Fitting a minibinder to a clostridial thymidylate kinase

How can a small helical protein settle into a site where charged side chains, aromatic rings and exposed backbone lie close together? It must cover nonpolar surface while finding partners for the polar groups it takes out of water. The target posing this problem is thymidylate kinase from Clostridia, and the binder has 63 residues.

The target sequence is: MAGKLIVFEGTDGSGKSTQFKLLCQRLEQEDISFRRLVFPQYQEPSSALLRMYLGGEFGSHPSDVNPYAASTFYAVDRYASWKKVWGDYYRNGGLVLSDRYTTSNAVHQASKLPEDQWEEFFHWLFDFECSKLGLPFPDQVIYLDMPTERAVELLRSREAATHTKGDIHEVDTDYLALCRRTALRAADCLGWHKVPCVDQTGRLRSTEEIHQDIWAMVAQIIK

The starting binder is: SKRFYDFLPLLYNITRANPSLYRYVDRLEEEYEENREEYEEDEELLEDLMEEAHEYIENRFER

This is the structural model for those sequences.
């Protein structure tokens, strides 16, 4: 039977990478085989248009390329990966973990549109990739919901720690907040599972508490 | 190593229109060269560096 696809989403500063790594470690401890997806496939010909887009060949400002066009560059790279790398594994019952997927275009490309067009864009995007291109729809999307102020604090703390390498990078608070709004709308519209990163008093939950929530859901999916 | 220097030009190309990301890639190269022996001797450490770079760029650039 077909495999399972589990996707992780979260804004920068949400702890998504930490939780993804913890889940991979847990699966290894439980002797459960899986594959991790790596996108974009920068070294593959399938990412050529995406690399041109990111390199500014179609305009140096994000708004120079509309969200539908930009989404197609990512989509064809994902389609090529599906056909060449993981499609057979998935169809033979394989477990696939992706740190981002079509879901990231929902979050980032919708941000270029007026809010009253977001749900139409989400439905178009997933119809395009999952119904028309035939990519598998995720069995679950796990969205790590970090309040924007806490995400900004964590990003500034992390960048300060890496400042010993000589560069401080700006945190775009307004864009992070916008991405959280699009992600929460996508979660409601598309049925993503929201995992709160703070408790009811607003304090950060421990990495272990968040991992246990994620594991409980993943274990139920892979039974 | 060959893996790092196959990866690096791709990053320079995709960041050339964004000066702050381009500077990040410069510093990534500096980090590798200043610690070259560690990265060449510890493949897991190199994997961690490359994954961190990939995530940093994706979090800021997918827009």
């Amino acid at each position: 039977m077909a495999g399972k696809l589990i996707v992780f989403e979260g804004t920068d500063g949400s702890g998504k990478s930490t939780q993804f790594k913890l889940l991979c470690q847990r699966l290894e401890q439980e002797d459960i085989s899986f594959r991790r997806l790596v996108f974009p496939q920068y070294q593959e010909p399938s990412s050529a248009l995406l690399r041109m887009y990111l390199g500014g060949e179609f305009g140096s400002h994000p708004s120079d390329v509309n969200p539908y066009a930009a989404s197609t560059f990512y989509a064809v790279d994902r389609y090529a990966s599906w056909k060449k790398v993981w499609g057979d594994y998935y169809r033979n019952g394989g477990l696939v973990l992706s740190d981002r997927y079509t879901t990231s275009n929902a979050v980032h490309q919708a941000s270029k549109l007026p809010e009253d067009q977001w749900e139409e864009f989400f439905h178009w995007l997933f119809d395009f990739e999952c119904s028309k291109l035939g990519l598998p729809f995720p069995d679950q999307v796990i969205y790590l919901d970090m309040p924007t102020e806490r995400a900004v604090e964590l990003l500034r703390s992390r960048e300060a720690a890496t400042h010993t390498k000589g560069d401080i990078h700006e945190v775009d608070t307004d864009y992070l907040a916008l991405c959280r709004r699009t992600a929460l709308r996508a979660a409601d519209c598309l049925g993503w599972h929201k995992v709160p990163c703070v408790d009811q008093t607003g304090r950060l939950r421990s990495t272990e508490e968040i991992h246990q929530d994620i594991w409980a859901m993943v274990a139920q999916i892979i039974k | 190593s060959k893996r790092f220097y196959d990866f690096l030009p791709l990053l320079y190309n995709i960041t050339r229109a964004n000066p702050s990301l381009y500077r990040y890639v410069d510093r990534l190269e500096e980090e590798y060269e200043e610690n070259r022996e560690e990265y060449e001797e510890d493949e897991e450490l190199l994997e961690d560096l490359m994954e961190e770079a990939h995530e940093y760029i994706e979090n800021r650039f997918e827009r």

Each round compares one substitution with the best design so far. All structures, and all verdicts on whether binding grows, fades or holds steady, come from computation rather than measurement.

What does E58T do in the binder's third helix? It is predicted to boost binding greatly, and it is carried forward. The starting design cannot be placed reliably on the target, so there are no old contacts to compare. The new threonine hydrogen-bonds to target Y42 and rests against target R100. A short, neutral side chain with a hydroxyl plausibly fits where a longer, charged glutamate is hard to accommodate.

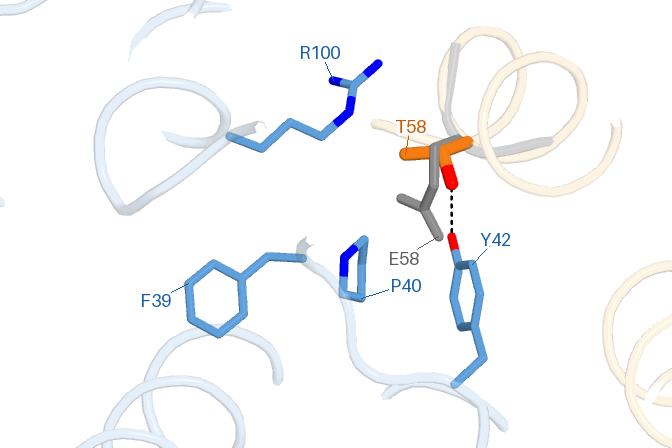
E58T is shown with the old side chain in gray, the new one in orange, and target F39, P40, Y42 and R100 in blue. The close-ups each come from a single predicted structure, whose polar contacts are dashed; the text follows the consensus of the predictions, so the two can differ.

How does N59D fare at the next position? Predicted binding is about the same, so asparagine stays. It hydrogen-bonds to target D12 and R100, whereas aspartate forms a salt bridge with R100 but brings its negative charge close to D12. Binder E62 also loses its own bridge to R100, so the gains and costs may cancel.

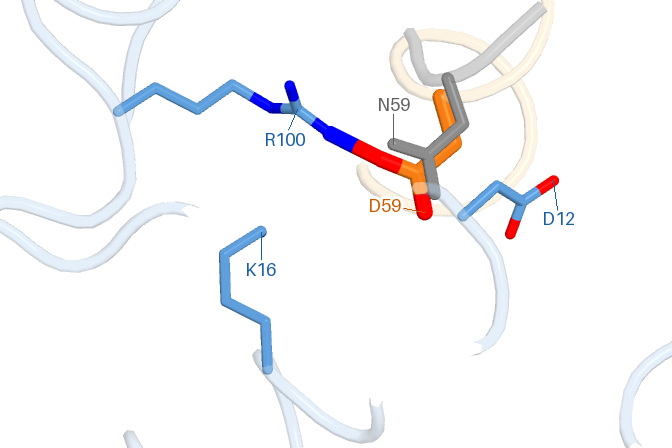
N59D is shown beside target D12, K16 and R100.

What follows from L10H in the first helix? The variant is predicted to bind more weakly and is set aside. Leucine lies against target Q43 and R51, while histidine meets Q43 and Y42 but leaves R51. The nonpolar leucine probably covers the carbon-rich stems of Q43 and R51 better than a polar ring can.

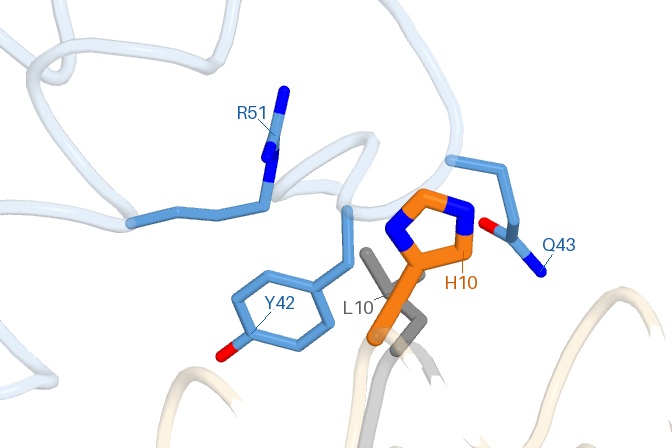
L10H appears with target Y42, Q43 and R51.

What about N13Q, one turn along that helix? It scores above the best design so far and joins E58T. Asparagine only grazes target G55, but glutamine, one methylene longer, lies along target R51 and hydrogen-bonds to it. The extra reach is a likely explanation, though other contacts shift too: binder I14 and R27 pick up target L54 and K165 respectively, while the binder's tail gives up some polar contacts.

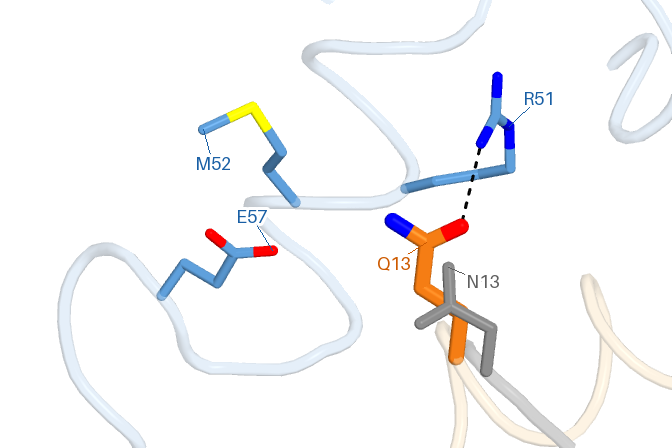
N13Q is drawn with target R51, M52 and E57.

Does E34W, in the second helix, make a difference? It leaves predicted binding essentially unchanged and is not kept. Glutamate forms a salt bridge with K165 in a target loop, and tryptophan finds no lasting partner. That bridge seems to be worth little, as is common for ion pairs exposed to water.

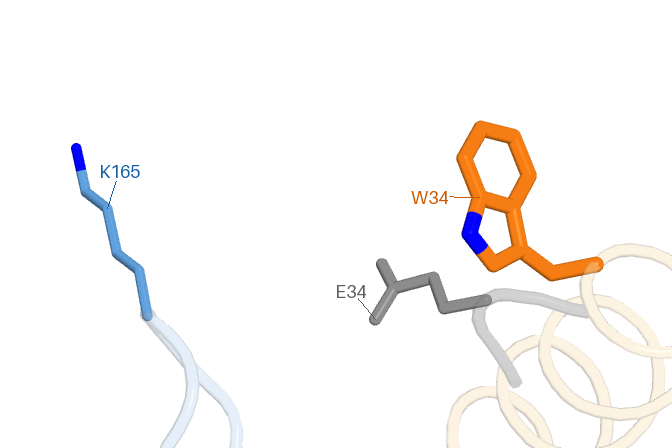
E34W is shown with target K165.

How does the binder respond to E62M in its tail? The variant scores level with the best design so far, and glutamate remains. E62 touches target Y175 but sits near the like charge of target D172. Methionine nestles among target P40, Y74, R100, S104 and H108, with a backbone hydrogen bond to Q109. Binder R27 and E34 meanwhile lose hold of target K165, although the contacts do not clearly explain why the new packing brings no benefit.

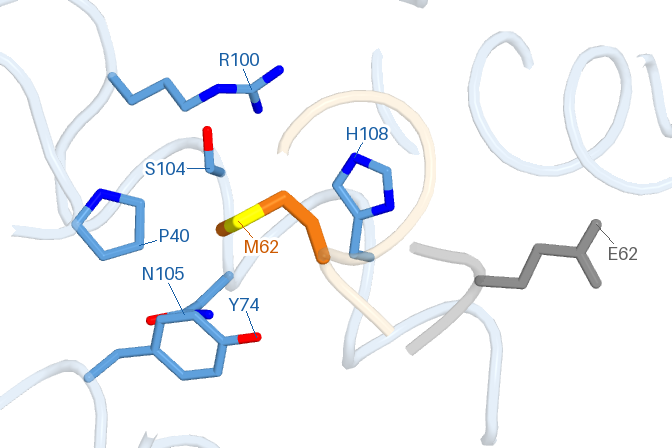
E62M is shown among target P40, Y74, R100, S104 and H108, with the old binder laid onto the new pose.

What is the effect of F61L at the end of the third helix? This variant is expected to be a stronger binder, and the substitution is retained alongside E58T and N13Q. Both side chains lean on target L54, so the partner is unchanged. Elsewhere, binder H54 reaches target V38 and binder R63 regains links to target Y53 and D172, while polar contacts with target K165 lapse. The smaller leucine may let the helix and tail seat more comfortably.

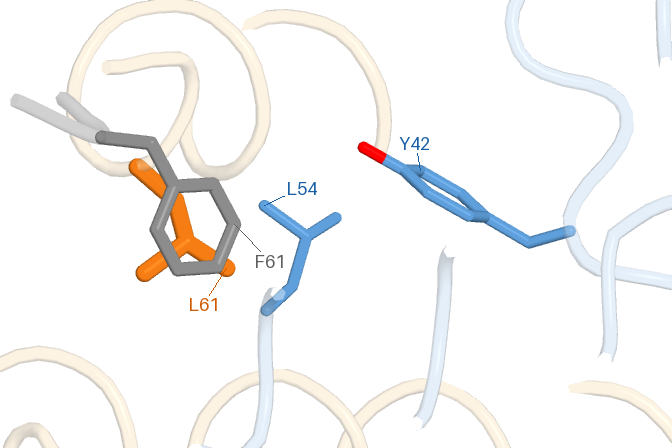
F61L appears beside target Y42 and L54.

What happens with E55I in the same helix? Predicted binding holds steady, and the round changes nothing. Glutamate forms salt bridges with target K16 and R100 and a hydrogen bond to S17, but lies near the acidic D99. Isoleucine simply touches S17. Relief from repulsion, and from the cost of stripping water off a charge, may repay the lost attractions.

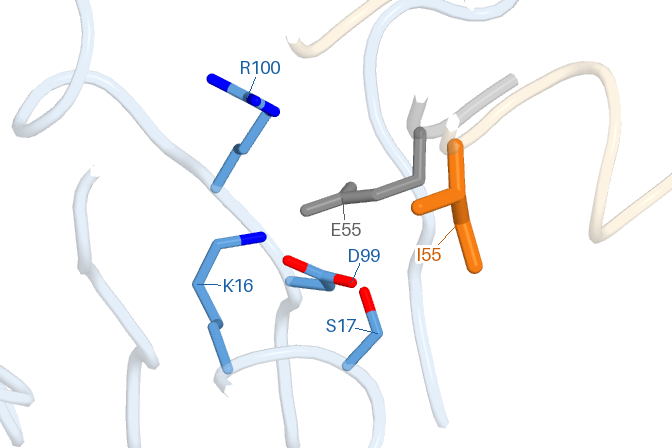
E55I is drawn with target K16, S17, D99 and R100.

How does the neighboring substitution Y56F compare? It is predicted to bind about as tightly, so tyrosine is kept. The tyrosine hydrogen-bonds to target E159, whereas phenylalanine, lacking the hydroxyl, has no persistent contact. Binder L21 and R60 also part from target H169, which suggests that this patch contributes little.

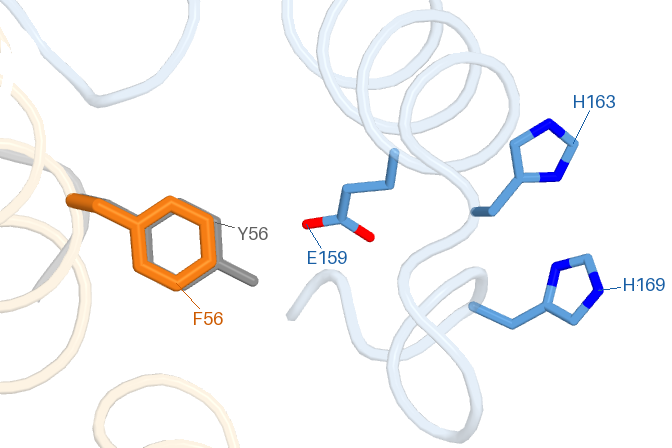
Y56F is shown with target E159, H163 and H169.

Back in the first helix, what does I14V do? It has no clear effect on predicted binding, and isoleucine stays. Valine is one carbon smaller yet meets the same target residues, Y42, R51 and L54. Either branched, nonpolar side chain appears able to cover this surface.

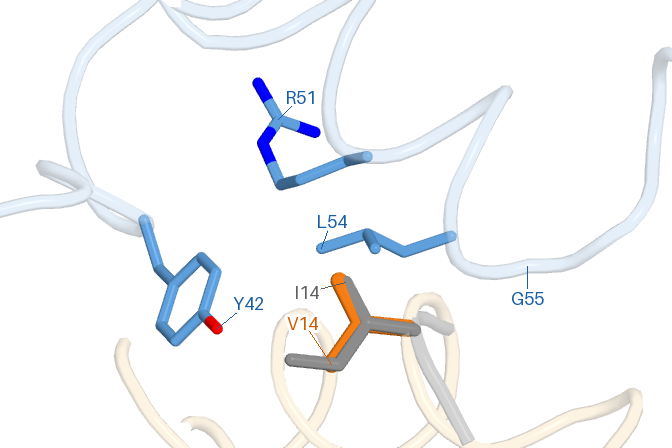
I14V appears with target Y42, R51, L54 and G55.

Where does L21T, in the second helix, leave the design? It scores about even with the best design so far and is not adopted. Leucine rests on target H169, while the shorter, more polar threonine makes no regular contact. As with Y56F, losing touch with H169 seems to cost little.

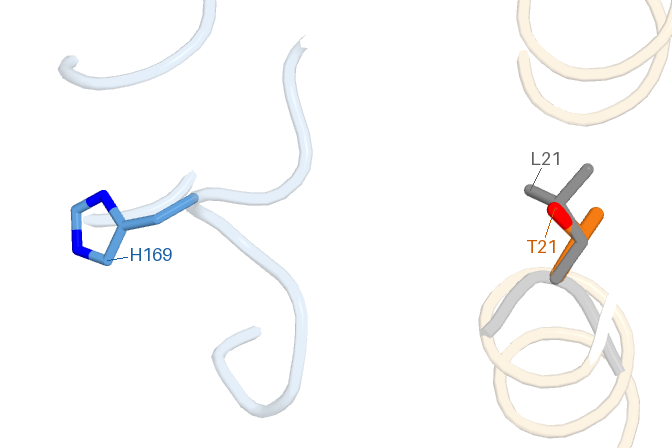
L21T is drawn with target H169.

What comes of D48S in the third helix? The variant is expected to be an equally good binder, and aspartate remains. Neither side chain engages the target consistently, which probably explains why the charge can go without consequence.

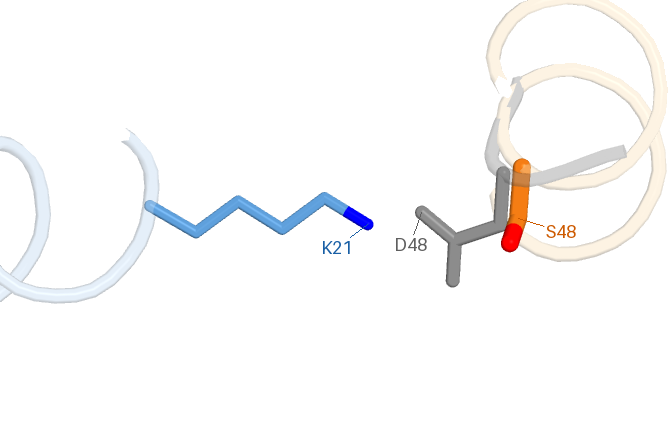
D48S is shown with target K21.

And what of H54Q, farther along that helix? Predicted affinity hardly moves, so histidine stays. Both residues hydrogen-bond to the backbone of target P40 and sit against Y42, though only histidine also touches V38. The glutamine amide apparently stands in for the ring's hydrogen-bonding nitrogen.

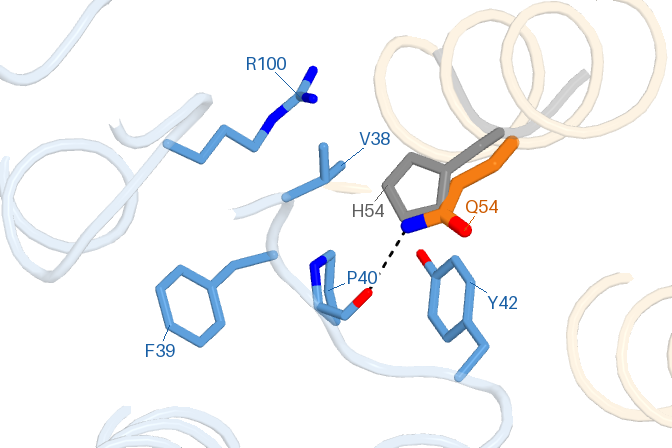
H54Q appears among target V38, F39, P40, Y42 and R100.

Does R16N in the first helix alter the picture? It is predicted to preserve binding without improving it, and is not carried forward. Arginine only brushes target G55 and E57, and asparagine just skims G55. The positive charge seems too loosely associated with E57 to matter.

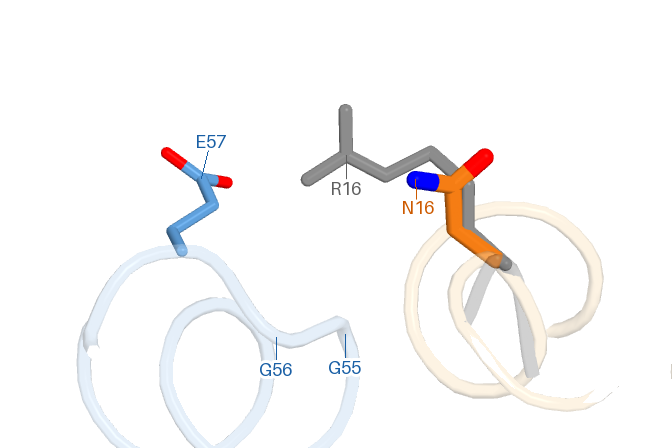
R16N is drawn with target G55, G56 and E57.

How does E62M fare now that F61L is present? Again it scores on a par with the best design so far, and glutamate is retained. In this setting E62 forms a salt bridge with target R100 and touches H108. Methionine trades the bridge for contact with target Y74 and S104, keeping the backbone hydrogen bond to H108, while binder E55 loses its hydrogen bond to target S17. Charge pairing and nonpolar packing look like comparable options here.

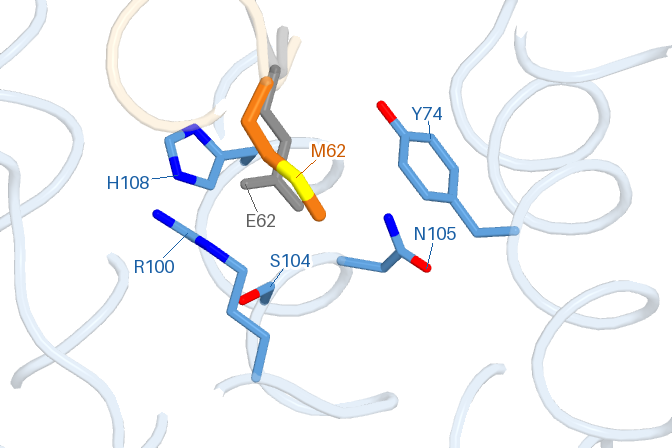
E62M is shown among target Y74, R100, S104, N105 and H108.

What does the charge reversal R27E do in the second helix? Predicted binding is much the same, so arginine stays. It makes only glancing contact with target H163, T164 and K165, and glutamate does so only with H163. Binder H54 also slips away from target V38. Neither charge at position 27 appears to engage the target loop enough to count.

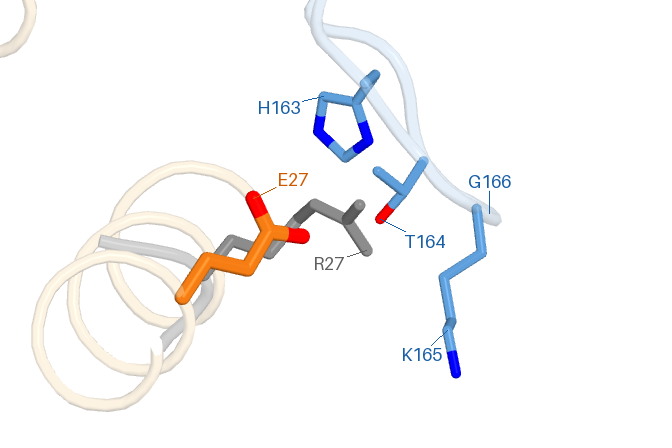
R27E appears with target H163, T164, K165 and G166.

The best design overall is N13Q+E58T+F61L, which is predicted to bind far more tightly than the start and has a confidently modelled interface. Its sequence is: SKRFYDFLPLLYQITRANPSLYRYVDRLEEEYEENREEYEEDEELLEDLMEEAHEYITNRLER

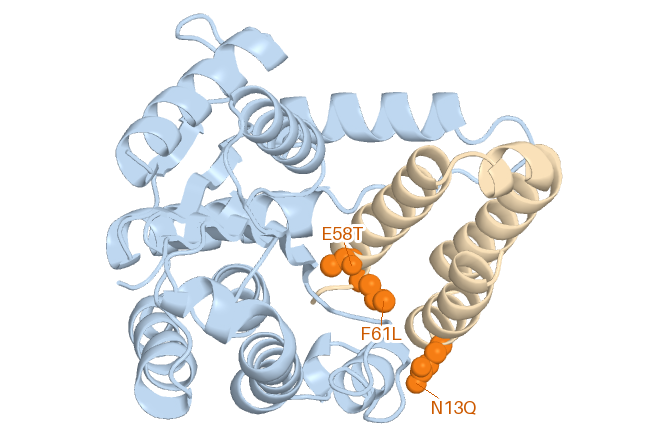
The whole final complex shows the target in pale blue and the binder in pale orange, with the side chains of N13Q+E58T+F61L as orange spheres.

What, then, does this target want from a binder? The predictions favor compact side chains near the end of the third helix. Threonine at binder position 58, against target Y42 and R100, gives the largest gain, and leucine at 61 suits target L54 better than phenylalanine does. On the first helix, they favor a group of residues around target R51: leucine at 10, a glutamine long enough to hydrogen-bond at 13, and a branched nonpolar residue at 14, where isoleucine and valine serve alike.

Polar contacts surround these positions in the model. Binder position 54 reaches the backbone of target P40 with either histidine or glutamine. Binder E55, N59 and E62 gather around target R100, yet each tolerates the replacement tried, perhaps because attraction, repulsion and packing offset one another. Binder R23, E51, R60 and R63 form further salt bridges whose worth is untested, while the substitutions at 16, 21, 27, 34, 48 and 56 make little predicted difference. The choices to avoid, on these predictions, are glutamate at 58 above all, along with histidine at 10, the shorter asparagine at 13 and the bulkier phenylalanine at 61.